A nanobody against a cupin from Thioflexithrix psekupsensis

The target, a cupin from Thioflexithrix psekupsensis or possibly one domain of it: MLLVKGNLFDTPSIPSASEHFEVLLQESGGQIERIISHHYASPPDFWYDSPQSEWVVLLRGQAALEFTDNTNTETILLNSGDYCRIAPRQRHRIAWTAENTLWLAVHFAESSPCD

The starting design, a 126-residue nanobody: QVQLQESGGGLVQAGGSLRLSCAASGNVFIIRVMGWYRQAPGKERELVASINSLGKRLYADSVKGRFTISRDNAKNTVYLQMNSLKPEDTAVYYCAASRDPESFSNPGSEEAWDYWGQGTQVTVSS

Modelled complex:
Amino acid sequence: MLLVKGNLFDTPSIPSASEHFEVLLQESGGQIERIISHHYASPPDFWYDSPQSEWVVLLRGQAALEFTDNTNTETILLNSGDYCRIAPRQRHRIAWTAENTLWLAVHFAESSPCD
Amino acid sequence: QVQLQESGGGLVQAGGSLRLSCAASGNVFIIRVMGWYRQAPGKERELVASINSLGKRLYADSVKGRFTISRDNAKNTVYLQMNSLKPEDTAVYYCAASRDPESFSNPGSEEAWDYWGQGTQVTVSS
């Protein structure tokens, strides 16, 4: 029997104004990733827009996410322990993050069969 | 190394649609990010959309809601579906790829991209 153990807080150093993505688990139903953001903001005038739904929790640091539907823009502040659900095709971006911000994100496959 | 070949450009009337394809060949397993740039006459190249190995997708505000980037991993091909085309979308469209996953988050300069296609012309008439 092989036991696999890790610690999300064992993080590499990354450059300022950057992010680091690491896949922790990938299965047919979706994936789990760790994201490290260091004083990061999404490029000006760019938006994430994915067919997958996402559940994301901020484990360390602080961040602000912007959400838009082409008419309204809403900013949500996240502190350690806060989480949110990002719906499929919901456009969002990172307005800013603190230094050494740590996220855990869960993505669900777009075409998952109904149970 | 990696070679990128674009296809699917052409002439289309405003409001129409086109689908661009970019087939990657060679040592494709080193690619972490792919994207589409465009360059209109007399303007700088600008990023239109990118997709990383995790399936995250990033779009320029000027094309959000109209363009969709997607990938077929079995064919090592990335697509750009362009709907509701406008004359201002007229440009040469270039496929680009990067070995560095950080290029997804910081795509801003052309130096961030290791491989480029030759480009395909898209012309949108009014």

The site combines strand residues of the target, including E19, F21, E33 and the aromatic run F46, W47 and Y48, with loop residues such as Y40, P43 and D49 to P51. All structures here are models, and every verdict on binding comes from a computed score rather than an experiment. Both chains are numbered sequentially, so the nanobody's positions do not follow an antibody numbering scheme.

At the start, the binder's R57, Y59 and D61, in CDR2 and the framework just beyond it, form backbone hydrogen bonds with the target's D49, W47 and D45, much as neighbouring strands do. The binder's L58 lies against the aromatic run, and its K56 forms a salt bridge with the target's E33. From CDR3, F104, S105 and P107 reach the target's Y48, E19, Y40 and P43. Each step makes one replacement in the working design, the best so far, and is judged against it.

The first step, N52R in CDR2, is superior by the score. The asparagine has no steady contact with the target, whereas arginine rests against F21 and forms a salt bridge with E33. Its long, positively tipped side chain plausibly suits a spot where a ring and a carboxylate sit together. The binder's K56 also gains contacts with the target's Y48 and H92, and its P101 meets F21. R52 enters the working design.

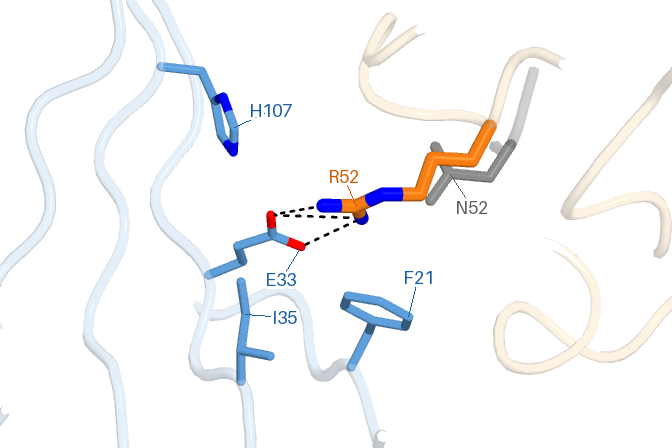
N52R with the target's F21, E33, I35 and H107, the old side chain in gray, the new one in orange and target residues in blue. These views use one predicted model apiece and draw its polar contacts as dashes; the discussion ignores those that don't recur across predictions.

N106P, in CDR3, is expected to hurt badly. The asparagine hydrogen bonds to the backbone of the target's A17, while proline makes no lasting contact. The binder's F104 also leaves Y48, and its L54 leaves V23 and E33. Proline restricts the backbone, and losses this widespread suggest a disturbed loop as well as a missing bond. N106 stays.

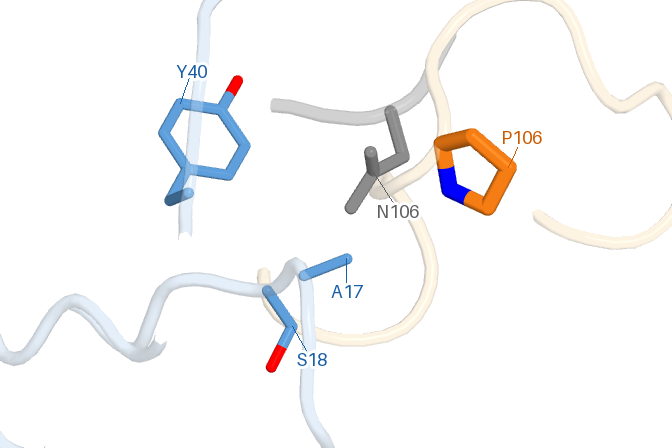
N106P beside the target's A17, S18 and Y40.

With R57F, in CDR2, the design is far inferior by the score. Arginine pairs its backbone with the target's D49, makes a backbone hydrogen bond to S50 and touches P51. Phenylalanine keeps the pairing and lies against D49 and P51, but the bond to S50 passes to the binder's G55, and N106 loses its bond to A17. A bulky ring may fit poorly beside this polar loop, though the contacts shift little for so large a drop. The arginine is retained.

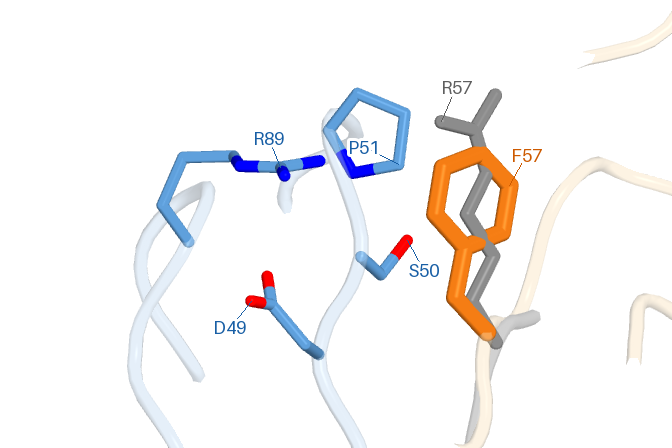
R57F with the target's D49, S50, P51 and R89.

The next replacement, L54I in CDR2, is expected to help. Leucine touches the target's V23, Q31 and E33. Isoleucine keeps Q31, exchanges the other two for H107 and adds a backbone hydrogen bond to the target's Q52. Branching closer to the backbone may seat this turn of the loop differently. In CDR3, P107 gains the target's F46, while N106 loses its bond to A17, so that bond is apparently dispensable. The working design now carries R52 and I54.

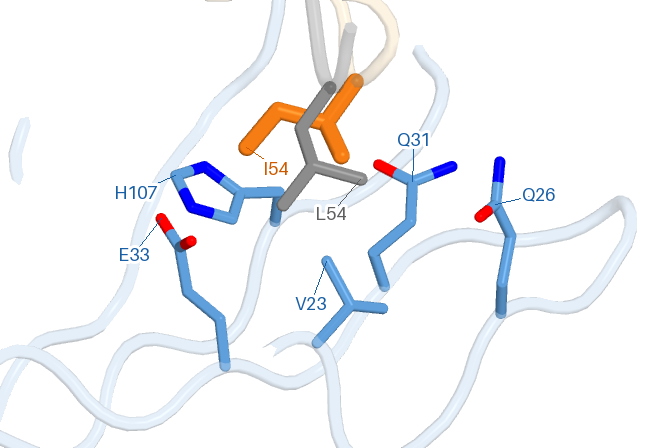
L54I among the target's V23, Q26, Q31, E33 and H107.

K56Q, also in CDR2, proves inferior by the score. By now the lysine lies along the target's Y48, forms a salt bridge with its E54 and hydrogen bonds to its H92. Glutamine preserves only the contact with Y48. Being shorter and neutral, it cannot offer a charged tip to the carboxylate, which probably accounts for the loss. K56 remains.

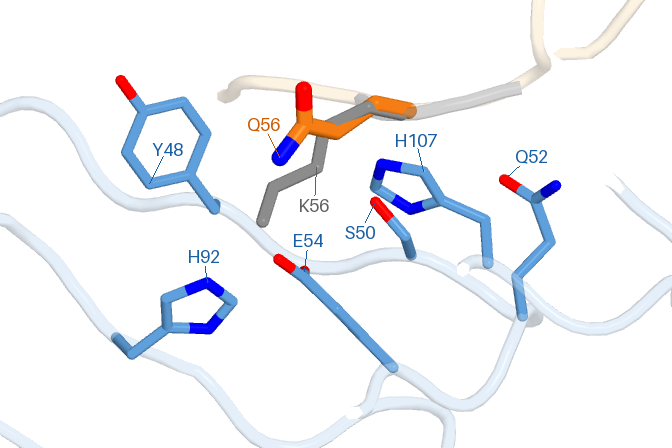
K56Q with the target's Y48, S50, Q52, E54, H92 and H107.

R57F is tried again, now with I54 present, and is once more expected to hurt a great deal. The backbone pairing with the target's D49 survives and the ring touches P51 and R89, but the bond to S50 is gone. The binder's I54 loses its bond to Q52, and P107 loses F46. The penalty therefore holds with either residue at position 54, and the replacement is dropped.

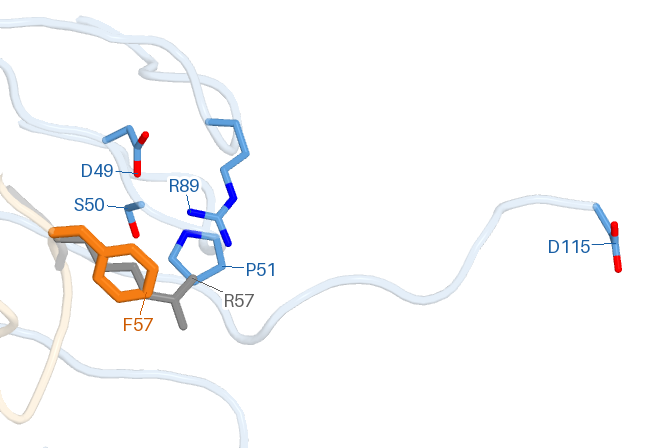
R57F with the target's D49, S50, P51, R89 and D115.

R57W puts a larger ring in the same place and comes out far inferior by the score. Like phenylalanine, tryptophan keeps the D49 pairing and touches the target's P51 and R89 without bonding to S50. The binder's I54 parts from both Q52 and H107, and P107 from F46, although N106 recovers A17. Aromatic bulk here seems to unsettle the neighbouring contacts, so R57 stays.

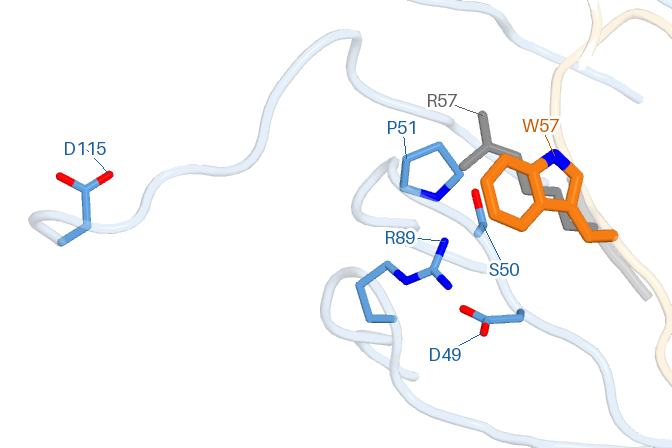
R57W with the target's D49, S50, P51, R89 and D115.

At CDR2 position 59, Y59W is expected to hurt severely. Tyrosine pairs its backbone with the target's W47 and rests on D49. Tryptophan keeps both and spreads onto W47, Y48 and R91. Meanwhile the binder's R57 forms a salt bridge with D49 but gives up S50 and P51, and I54 loses its bond to Q52. The wider ring may gain its contacts by displacing the rest of CDR2. The tyrosine is kept.

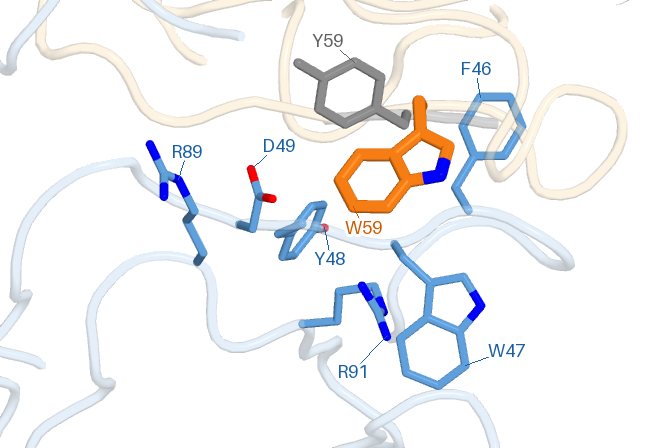
Y59W with the target's F46, W47, Y48, D49, R89 and R91.

By the score, R52W is far inferior. Arginine contacts the target's F21 and pairs with E33, but with tryptophan the model finds no reliable placement, so there are no new contacts to interpret. A rigid, neutral ring cannot form the salt bridge and may also be too bulky. The working design keeps R52.

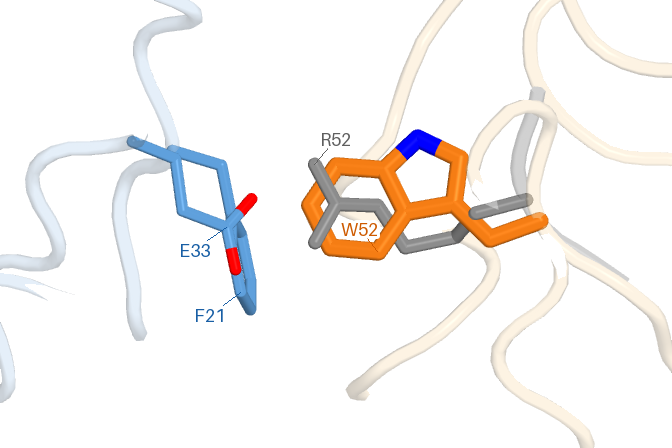
R52W near the target's F21 and E33.

G108F, in CDR3, gives a design that is superior by the score. Glycine has no steady contact, while phenylalanine settles against the target's P43 and F46. Proline and phenylalanine both offer good nonpolar surfaces for an aromatic ring, and covering them is the likely benefit. The binder's P107 gives up F46, and N106 regains its bond to A17. F108 joins R52 and I54 in the working design.

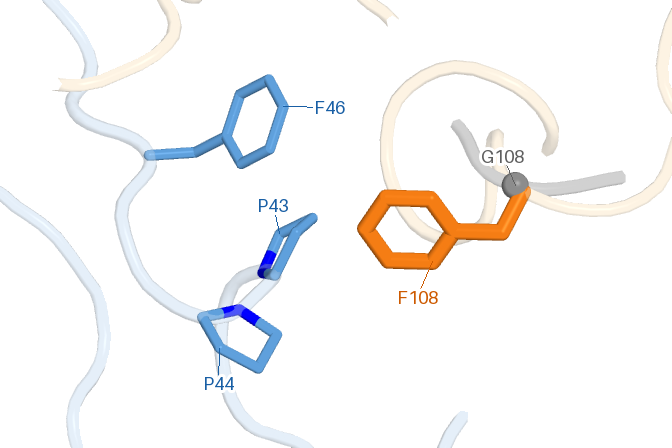
G108F against the target's P43, P44 and F46.

R57G leaves the score essentially unchanged. Glycine keeps the backbone pairing with the target's D49 and loses S50 and P51. The binder's I54 loses its bond to Q52, while K56 picks up S50 and the framework's K64 touches W47. So the arginine side chain is not essential, and the lost bonds to S50 and Q52 cannot alone explain the aromatic results; bulk is the likelier cause. With nothing gained, R57 is retained.

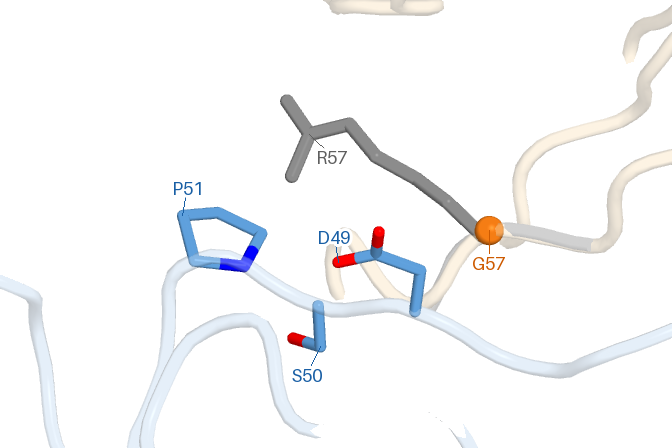
R57G beside the target's D49, S50 and P51.

The replacement R52M is expected to hurt substantially. Methionine still touches the target's F21 but cannot form the salt bridge with E33. The binder's K56 takes over that bridge and leaves Y48, and I54 loses Q52 and H107. Since asparagine, tryptophan and methionine all fare worse than arginine, the positive charge probably matters, perhaps partly by freeing K56 for its other partners. R52 stays.

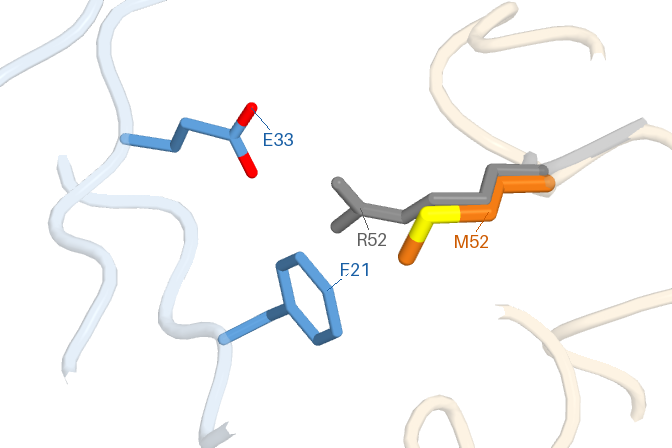
R52M near the target's F21 and E33.

Back in CDR3, P107M is inferior by the score. Proline sits against the target's P43, whereas methionine finds no stable partner. The binder's S105 also loses its hydrogen bonds to E19 and Y40, and F104 leaves Y48. This suggests that the proline holds the loop in a shape its neighbours rely on, and it is kept.

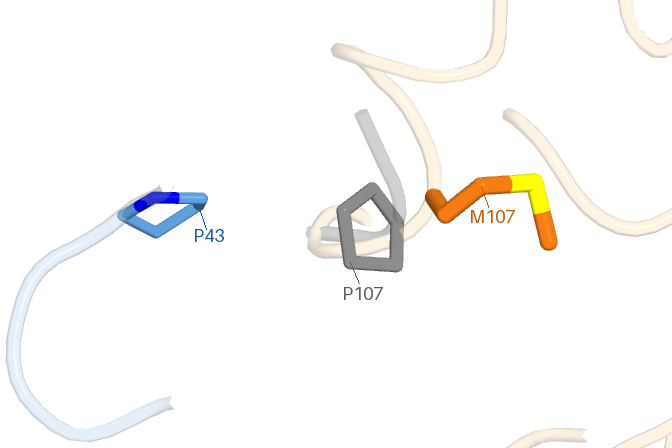
P107M beside the target's P43.

S105V, in the same loop, is expected to hurt greatly. Serine touches the target's E19 and Y40, hydrogen bonding to E19 and, through its backbone, to Y40. Valine keeps the Y40 contacts and adds F21, but loses E19 altogether. The extra nonpolar contact apparently cannot make up for removing a hydroxyl from beside a carboxylate. S105 remains.

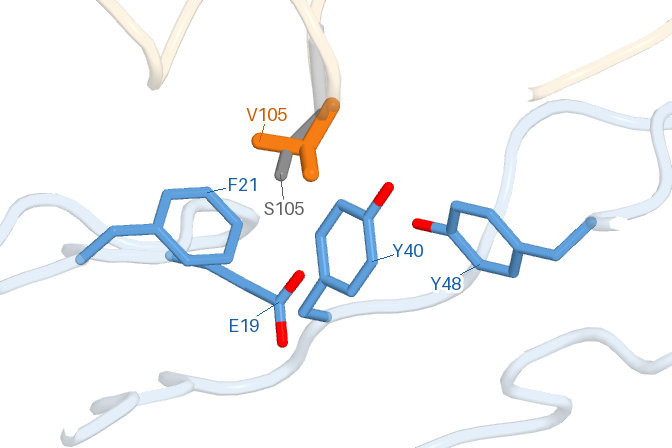
S105V with the target's E19, F21, Y40 and Y48.

With R57T the design is inferior by the score. Threonine keeps the backbone bonds to the target's D49 and S50 and adds a hydrogen bond to the backbone of D49, losing only P51. Glycine loses P51 too without penalty, so the contacts do not explain this result. The arginine stays.

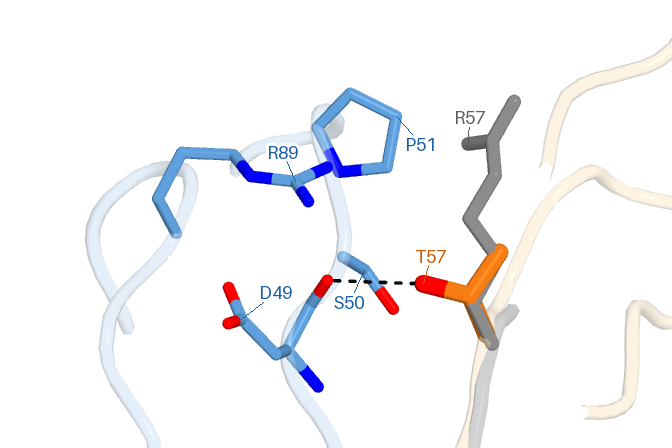
R57T with the target's D49, S50, P51 and R89.

I54N is expected neither to help nor to hurt. Asparagine keeps isoleucine's contact with the target's Q31 and its backbone bond to Q52, trading H107 for a hydrogen bond to Q31, while the binder's E102 gains F21. Both residues make the Q52 bond that leucine lacks, so backbone placement may count for more here than hydrophobicity. I54 is retained.

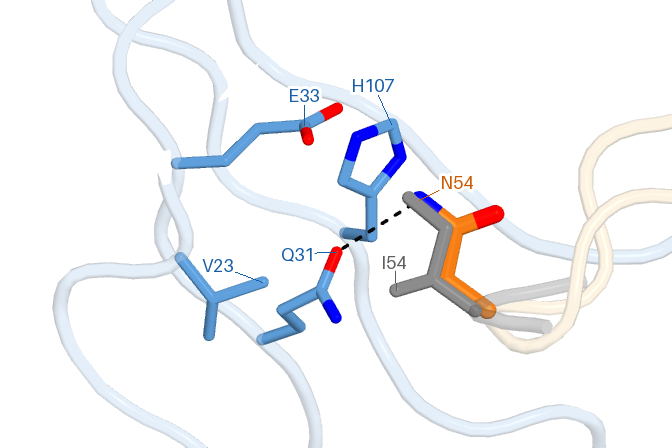
I54N among the target's V23, Q31, E33 and H107.

The best design overall carries N52R, L54I and G108F. It is far superior to the start by the score, and its interface is predicted with confidence.

Its sequence: QVQLQESGGGLVQAGGSLRLSCAASGNVFIIRVMGWYRQAPGKERELVASIRSIGKRLYADSVKGRFTISRDNAKNTVYLQMNSLKPEDTAVYYCAASRDPESFSNPFSEEAWDYWGQGTQVTVSS

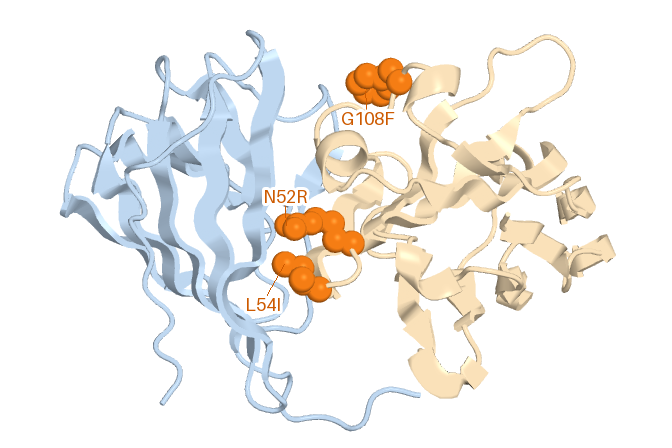
The final complex, with the target in pale blue, the binder in pale orange and the side chains that differ from the start as orange spheres.

For this target, the predictions favor a binder that pairs its backbone at positions 57, 59 and 61 with the target's D49, W47 and D45, with L58 covering the aromatic run. They favor two long, positive side chains in CDR2, R52 for the target's E33 and F21, and K56 for its E54, H92 and Y48. Position 54 accepts isoleucine or asparagine, and position 57 arginine or glycine. In CDR3 they favor a small hydroxyl at 105 for the target's E19, proline at 107 against P43, and an aromatic ring at 108 over P43 and F46. The changes to avoid, by the same predictions, are neutral residues at 52 or 56, aromatics or threonine at 57, tryptophan at 59, valine at 105, proline at 106 and methionine at 107.